Target, 50S ribosomal protein L7ae from Ruminococcus: MNCQQKIINLMTICRKAGKLIIGFDAAKNAVSDGSACCILISEDISDNTLKKIMNISGSIPVIKTGMKCSEAELYFNRKAAVAAVCDKGFARRFGELASQIKG

Starting antibody Fv, numbered sequentially along each chain: VH: QVQLVQSGAEVKETGESLNISCKVSGNNLLFAVISWVRQMPGNGLEWMGRISFFDSKTNYRPSFQGHVTISADKSTSTAYLQWRSLKASDTAMYYCARINFYWSFGGTSFYGLRIWGQGTMVTVSS VL: EIVMTQSPLTLPVTPGAPASISCRSSQSLRDSLGLDLLDWYLQKPGQSPQLLIYLASIRASGVPDRFSGSGSGTDFTLKISRVEAEDVGVYYCMQSLSGSDFGQGTRLEIK

Co-folded model of the target and the binder:
């Protein structure tokens, strides 16, 4: 299983655990209230949306998942360009996978 | 509230060792990346290197590689800048600063030294 | 290392007048996502540097809207629409595409 598929699988588990908050406005609120530990963005995010995410992310990292927005619909029944991970344990796992992809 | 608090001023002699610290506080410590910046008297800012708390990876400006050591202790949330043998030219103000980053399949990109320490003045006499 | 060249190095400004500082890099600062990894900092007398602008054009939290950044690739500009006394200090651009490198600094002075 490649690193992209591992990230997608982890997102599915994270969502089932109630710790993945999908959508730009929801993610912004999760950063504001301190519950977001990292932000996940789709591969095909627009430049404008990317800059907005970088502006609202504060000190938490942004992780590009490699999943296109339309692919999220297959896994989550909605298109998703942006999600917040609201659990430190899941965020650590996402960081481990992200750091392996580039090394 | 995220803050960087540095250790106090140092007066040293050439050839001595030194370890200065940067304590990172706040609730976003898992992914903290700390840069060290030198400012020699009357001069501009000079990036020395950085360290990621997450994986302990370092990146040095080549001119500082081998002269200084950058390290971090996750258990105390503290980054360090260390000399084994100080030179007179090490007299400077030293800042730590936290930089933002993002990960992509193309690698890691850094942006914005958002939070700065108060600085540590190091004076090295011969 | 990327050479970062600022101009002017000293900028005397009449209070209330606009100011403009140029920063040029020896190579493109654009990353694989199309973002320009260029920051602007102000160091007021006796203080630590503070972030003004990041990603070439995004104002940091708490920075007045009279500050704006523009440019892409190798040529960047910081503008102050109406200089105030509190804006005195040294302005630095910094790249973070490959390590980090600061420009030489621009000293803004009230004349």
């Amino acid at each position: 299983m490649n690193c992209q598929q591992k990230i997608i699988n982890l997102m599915t588990i994270c969502r089932k655990a109630g710790k993945l908050i999908i959508g730009f406005d929801a993610a912004k609120n999760a950063v504001s209230d301190g519950s977001a530990c990292c932000i996940l963005i789709s591969e095909d995010i627009s430049d404008n949306t990317l800059k907005k995410i970088m502006n609202i992310s504060g000190s938490i990292p942004v992780i590009k998942t490699g999943m296109k927005c339309s692919e999220a619909e297959l896994y989550f029944n909605r298109k998703a360009a942006v999600a917040a991970v609201c659990d430190k344990g899941f965020a650590r796992r996402f960081g481990e996978l992200a750091s392996q992809i580039k090394g | 509230q995220v803050q960087l608090v540095q250790s106090g001023a140092e007066v040293k002699e050439t050839g001595e060792s030194l370890n200065i610290s940067c304590k990172v506080s706040g609730n976003n410590l898992l992914f903290a990346v700390i840069s060290w910046v030198r400012q020699m008297p009357g001069n501009g800012l000079e990036w020395m290197g950085r360290i990621s708390f997450f994986d302990s990876k370092t990146n040095y400006r080549p001119s500082f590689q081998g002269h200084v050591t950058i390290s971090a202790d996750k258990s105390t949330s503290t980054a360090y800048l260390q000399w084994r043998s100080l030179k007179a030219s090490d007299t400077a103000m030293y800042y730590c600063a936290r930089i933002n980053f993002y990960w992509s399949f193309g690698g890691t990109s850094f942006y914005g030294l958002r939070i700065w320490g108060q600085g540590t003045m190091v004076t090295v006499s011969s | 290392e990327i050479v970062m060249t600022q101009s002017p190095l000293t900028l005397p400004v009449t209070p209330g007048a606009p100011a403009s500082i140029s920063c040029r890099s020896s190579q493109s600062l654009r990353d694989s996502l199309g973002l320009d990894l260029l920051d602007w900092y102000l160091q007021k007398p006796g203080q630590s540097p503070q972030l003004l602008i990041y990603l070439a054009s995004i104002r940091a939290s708490g920075v007045p809207d009279r500050f704006s950044g523009s440019g892409s690739g190798t040529d960047f500009t910081l503008k102050i629409s109406r200089v105030e006394a509190e804006d005195v200090g040294v302005y630095y651009c910094m790249q973070s595409l490959s390590g980090s490198d600061f420009g030489q600094g621009t000293r803004l002075e009230i004349k």

All structures and binding effects described here are predicted, and none has been measured.

## Round 1: heavy-chain 57, 101 and 114

Heavy-chain K57M/F101M/R114P is predicted to weaken binding greatly relative to the starting design, which remains the parent. Heavy-chain F101 rests on target P61, whereas methionine loses that packing and forms a backbone hydrogen bond with target V62. Proline removes the faint contacts of heavy-chain R114, and heavy-chain N100 loses its hydrogen bond to target G58, so CDR-H3 may be distorted. Heavy-chain position 57 has no stable contact in either form.

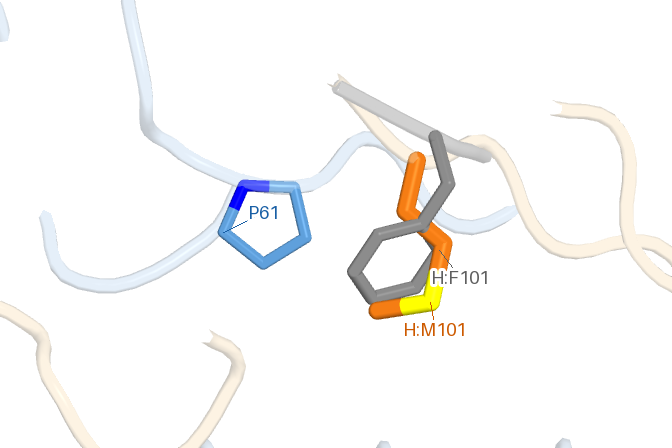
Heavy-chain F101M beside target P61, with the old side chain in gray, the new one in orange and the target in blue. In every panel, a dashed line is a polar contact in that particular model; a bond that most other predictions lack is treated as absent in the text.

## Round 2: heavy-chain 31 and light-chain 55

With heavy-chain F31L and light-chain L55D, predicted affinity is much lower, and the parent stays. The variant cannot be placed reliably on the target. In the parent, heavy-chain F31 lies against target P61, A91 and G95, and light-chain L55 against target M54. Losing the ring or putting a charge beside methionine could each spoil nonpolar packing.

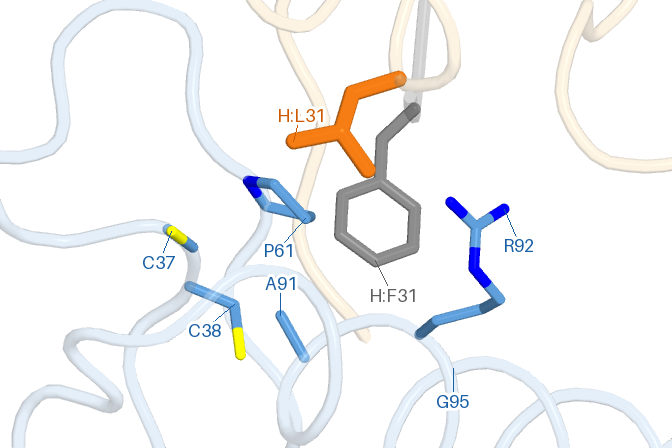
Heavy-chain F31L, overlaid on the parent's pose, near target P61, A91 and G95.

## Round 3: heavy-chain 57 and 105

Heavy-chain K57V/F105L is predicted to be tolerated, but offers no clear gain and is not kept. Position 57 again makes no lasting contact. Heavy-chain F105 reaches target Q4, T65, G66 and I101, while leucine retains only I101, which suggests that the ring's wider reach adds little.

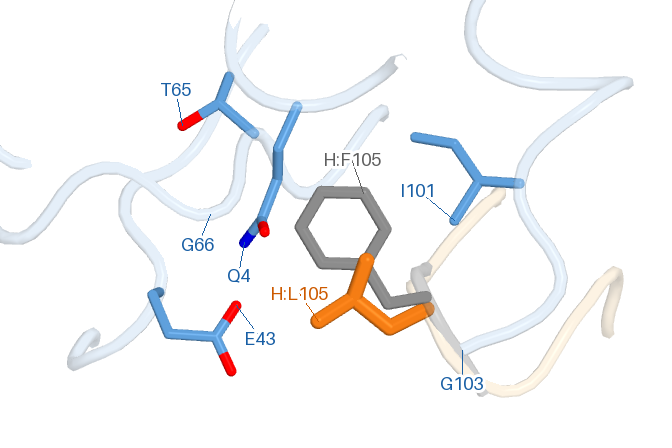
Heavy-chain F105L with target Q4, T65, G66 and I101.

## Round 4: heavy-chain 54 and light-chain 33

Heavy-chain F54Y with light-chain L33V is expected to reduce affinity, so neither is kept. The phenylalanine packs against target R92, G95 and E96, but tyrosine only grazes this helix, perhaps because its hydroxyl is hard to accommodate. Light-chain V33 still meets target K64, although its shorter side chain may share the blame.

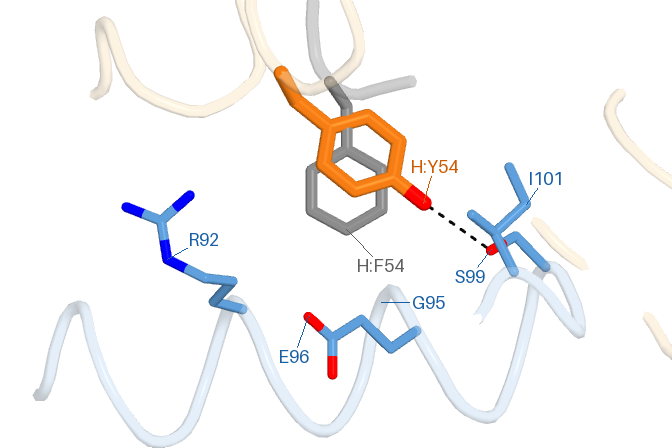
Heavy-chain F54Y near target R92, G95, E96 and S99.

## Round 5: light-chain 33, 35 and 58

Light-chain L33V/L35E/I58T is predicted to be damaging, leaving the parent in place. The glutamate preserves contact with target L50 but sits near target D47, where like charges probably repel. The valine no longer reaches target K64, and the threonine only brushes target K51 and N55, against which isoleucine packs.

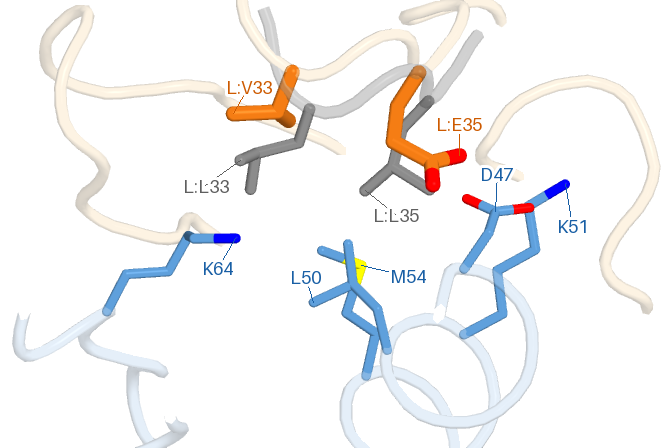
Light-chain L33V/L35E with target D47, L50 and K64.

## Round 6: light-chain 54 and 55

Predicted affinity is far lower for light-chain Y54W/L55Y, which is discarded. Tryptophan trades the original tyrosine's hydrogen bond to target N55 for packing against target M54 and N55. Light-chain position 55 touches target M54 before and after. The lost bond or crowding by the larger side chains may be responsible.

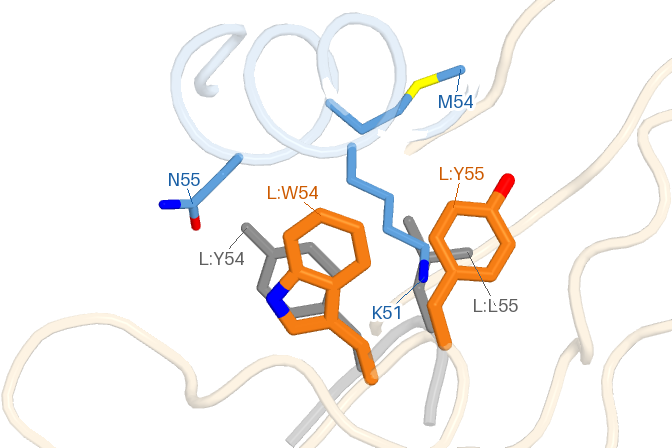
Light-chain Y54W/L55Y facing target K51, M54 and N55.

## Round 7: heavy-chain 103 and 105

Heavy-chain W103G/F105I is expected to hurt badly and is dropped. No dependable model of the complex emerges. In the parent, heavy-chain W103 forms backbone hydrogen bonds with target strand residues V62 and K64, while its ring covers target I63, G95, A98 and S99. Glycine removes the side chain and makes the backbone more flexible, which plausibly undoes this pairing, though F105I may contribute.

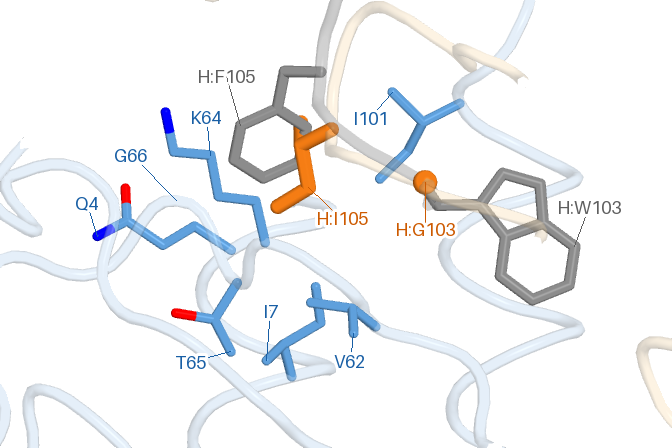
Heavy-chain W103G/F105I with target Q4, V62, K64 and I101.

## Round 8: heavy-chain 115, light-chain 35 and 54

Combining heavy-chain I115T with light-chain L35G/Y54W is predicted to weaken binding sharply, and the parent stands. Threonine loses a glancing contact with target S59, glycine gives up target L50, and tryptophan again forfeits the hydrogen bond to target N55. The bond from heavy-chain N100 to target G58 also disappears. Y54W is shared with round 6, making it a suspect without isolating it.

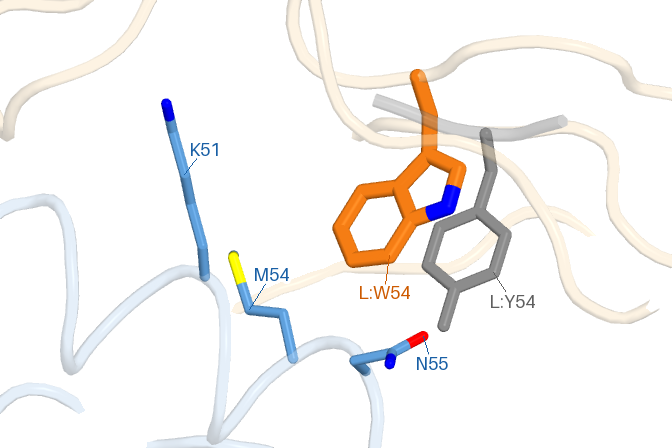
Light-chain Y54W beside target K51, M54 and N55.

## Round 9: heavy-chain 102 and 103

Heavy-chain Y102L/W103F is expected to reduce affinity and is set aside. Leucine keeps the tyrosine's contacts with target M54 and V62. Phenylalanine preserves the backbone pairing and the packing against target I63 and A98, but misses target G95 and S99. Much of the interface survives, and the contacts do not settle which substitution carries the cost.

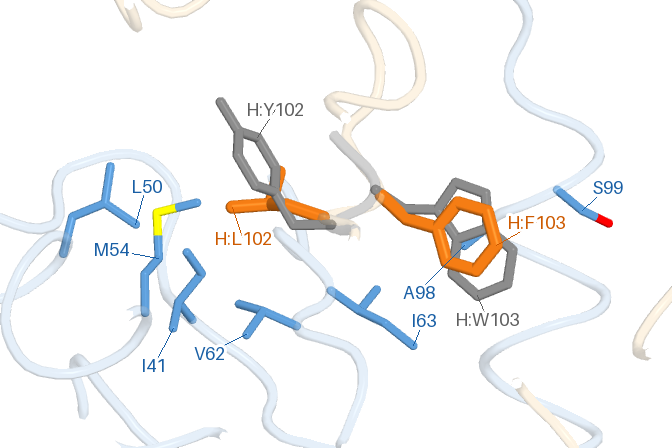
Heavy-chain Y102L/W103F among target M54, V62, I63 and A98.

## Round 10: heavy-chain 104 and 106

With heavy-chain S104D/G106D, predicted affinity is lower, so the parent is retained. Heavy-chain D104 lies against target K64 as serine does, with no salt bridge appearing, and position 106 still has no stable contact. The contacts do not explain the decline, though unpaired charges or the loss of a flexible glycine might.

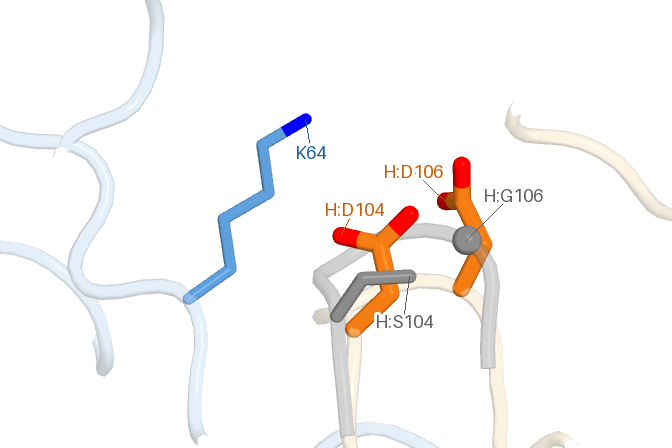
Heavy-chain S104D/G106D near target K64.

## Round 11: heavy-chain 54 and 105

Heavy-chain F54L/F105L is predicted to strengthen binding and becomes the parent. Heavy-chain L54 keeps target G95 and E96 but releases R92, and heavy-chain L105 touches only target Q4. The backbone of target S59 now hydrogen-bonds to heavy-chain N28 instead of R98.

The reduced packing offers no obvious reason for a gain, although leucine may fit more easily against the helix. The neutral result with F105L in round 3 hints at F54L, but neither substitution is tested alone.

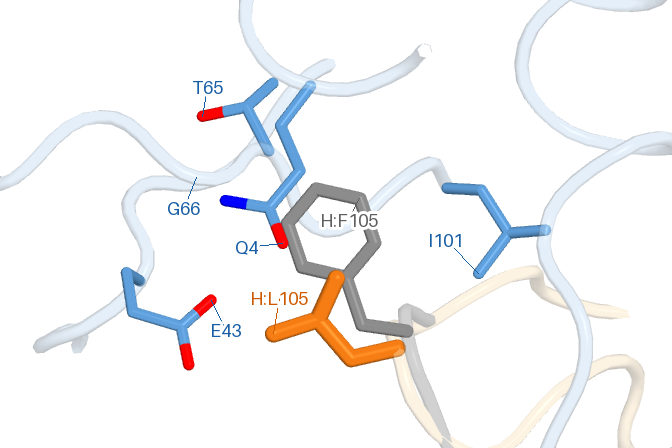
Heavy-chain F105L beside target Q4, T65, G66 and I101.

## Round 12: heavy-chain 101 and 106, light-chain 58

Heavy-chain F101L/G106L with light-chain I58R is predicted to be very damaging to the new parent and is rejected. Light-chain I58 rests on target M54 and N55. Arginine instead hydrogen-bonds to target N48 and lies against target K51, where repulsion may outweigh the new bond. Heavy-chain L101 still meets target P61, and heavy-chain L106 finds no stable partner, though replacing glycine could strain the loop.

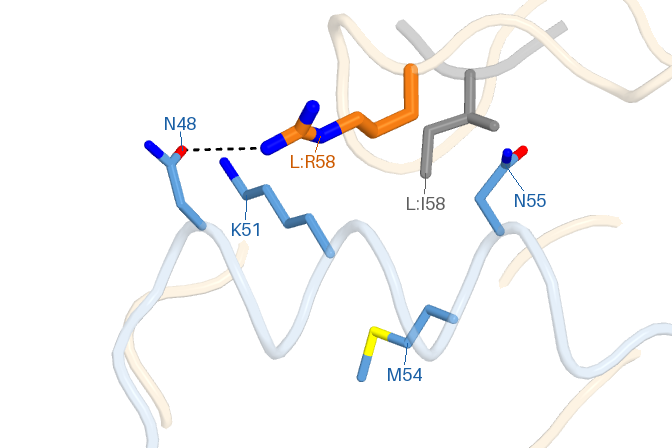
Light-chain I58R with target N48, K51, M54 and N55.

## Round 13: heavy-chain 103 and light-chain 58

Heavy-chain W103I with light-chain I58L is expected to hurt, and the parent is unchanged. Heavy-chain I103 holds the backbone bonds to target V62 and K64 and packs against target A98, but loses target P61, I63, G95 and S99. Light-chain L58 meets the same residues as isoleucine. Thinner packing along the target strand may matter in this combination.

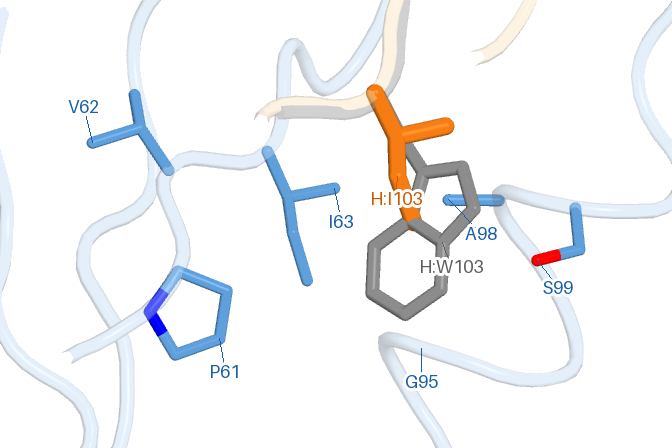
Heavy-chain W103I near target P61, V62, I63 and A98.

## Round 14: heavy-chain 31, 106 and 111

For heavy-chain F31A/G106H/Y111M, predicted affinity is much lower, and nothing is carried forward. The variant's position on the target is uncertain. It lacks the rings that cover target P61, A91 and G95 (heavy-chain F31) and target M54 (heavy-chain Y111), as well as a loop glycine. The resemblance to round 2 suggests that heavy-chain F31 is an anchor.

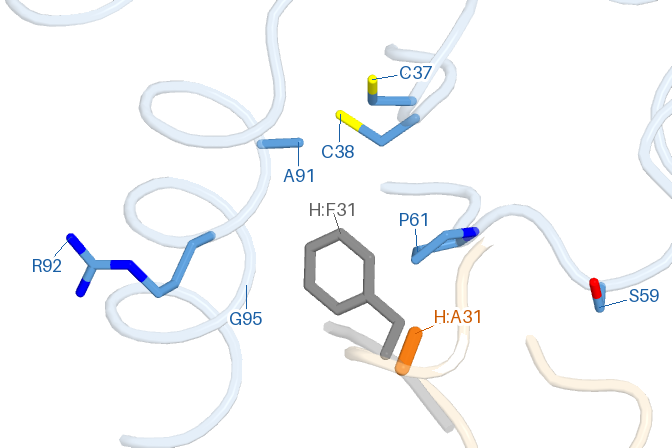
Heavy-chain F31A with target C38, P61, A91 and G95.

## Round 15: heavy-chain 103, light-chain 34 and 100

Heavy-chain W103I with light-chain G34N/S100V is predicted to be advantageous, and all three substitutions enter the parent. Isoleucine covers less than tryptophan but keeps the backbone pairing and, this time, both target I63 and A98. Light-chain N34 gains a faint contact with target D47, while light-chain position 100 stays unengaged. Heavy-chain R114 hydrogen-bonds to the backbone of target G58.

That bond and W103I also occur in round 13, so neither alone explains the gain. The retained contact with target I63 or the different light-chain substitutions may tip the balance.

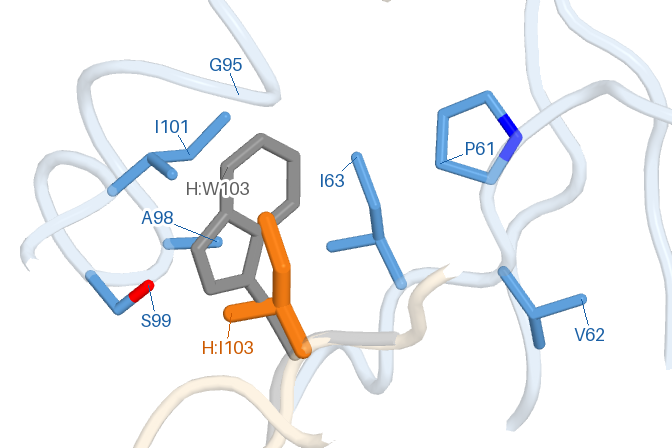
Heavy-chain W103I among target V62, I63, A98 and I101.

## Round 16: heavy-chain 30 and light-chain 58

Adding heavy-chain L30F and light-chain I58L is expected to enhance affinity, and this variant becomes the parent. Heavy-chain position 30 shifts from target A91 and R92 to target K88 and R92, whose long, positively charged side chains can suit an aromatic ring. Nearby, heavy-chain N28 and F31 pick up target C37 and C38, respectively. Light-chain L58 adds target K51 to M54 and N55. Since I58L is also part of round 13, it cannot be assumed to help by itself.

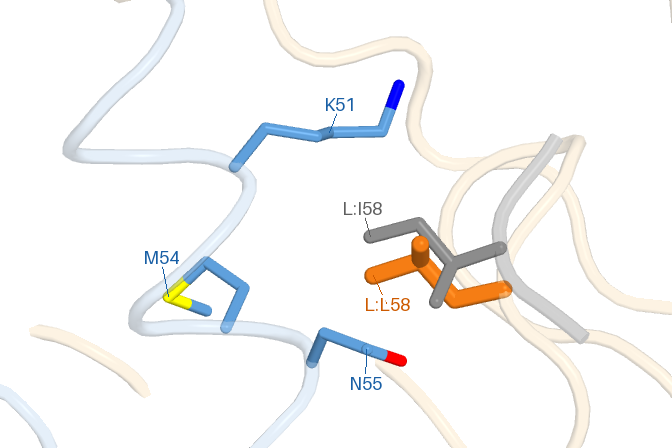
Light-chain I58L against target K51, M54 and N55.

## Round 17: heavy-chain 31, 101 and 104

Heavy-chain F31S/F101L/S104N is predicted to weaken binding severely, so the parent holds. The variant has no reliable bound arrangement. In the parent, heavy-chain F31 and F101 both press on target P61, and heavy-chain S104 touches target K64. Removing both rings probably dismantles the nonpolar cluster around that proline.

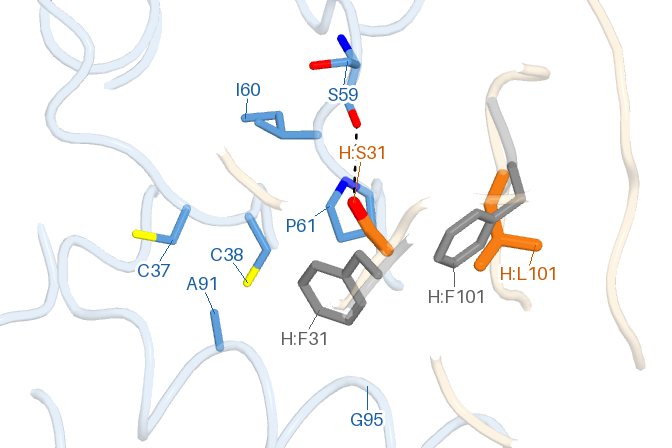
Heavy-chain F31S/F101L with target C38, P61, A91 and G95.

## The resulting design

The best design comes from round 16 and carries heavy-chain L30F/F54L/W103I/F105L and light-chain G34N/I58L/S100V. Its predicted affinity is much higher than that of the starting design, and its interface is modelled with confidence.

Final sequence: VH: QVQLVQSGAEVKETGESLNISCKVSGNNLFFAVISWVRQMPGNGLEWMGRISFLDSKTNYRPSFQGHVTISADKSTSTAYLQWRSLKASDTAMYYCARINFYISLGGTSFYGLRIWGQGTMVTVSS VL: EIVMTQSPLTLPVTPGAPASISCRSSQSLRDSLNLDLLDWYLQKPGQSPQLLIYLASLRASGVPDRFSGSGSGTDFTLKISRVEAEDVGVYYCMQSLSGVDFGQGTRLEIK

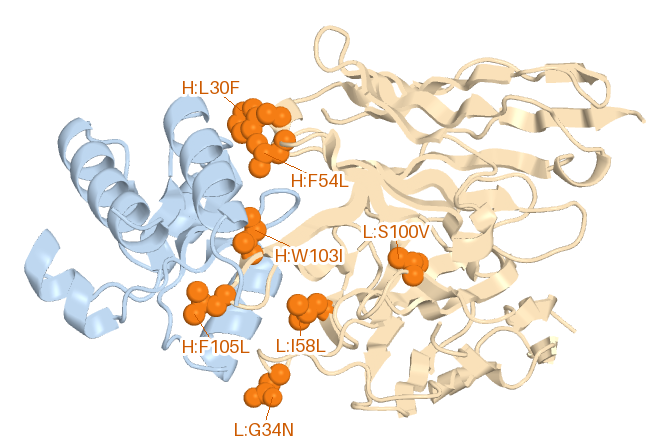
The whole final complex, with the target in pale blue, the binder in pale orange and side chains that differ from the start as orange spheres.

## What this target wants

The predictions favor a CDR-H3 that pairs its backbone with target V62 and K64 and offers a hydrophobic side chain at heavy-chain 103 to target I63 and A98. Tryptophan serves, as does isoleucine in some combinations. They also favor phenylalanines at heavy-chain 31 and 101 around target P61: every variant replacing either has much lower predicted affinity. Along the target helix from K88 to E96, the preferred combination includes phenylalanine at heavy-chain 30 and leucine at heavy-chain 54. Heavy-chain 105 does not need a ring.

Around target M54, the predictions favor nonpolar cover from heavy-chain Y102 and Y111 and light-chain L55 and L58, with light-chain L33 and L35 on neighboring target L50. Hydrogen bonds border this patch in the final model: light-chain N34 to target D47, light-chain Y54 to the backbone of target M54, and heavy-chain N100 and R114 to the backbone of target G58.

The predictions disfavor acidic residues facing target D47 or M54, arginine beside target K51, tryptophan at light-chain 54, glycine at heavy-chain 103, and replacement of heavy-chain G106. Every round changes several residues together, so each preference remains an inference from combinations.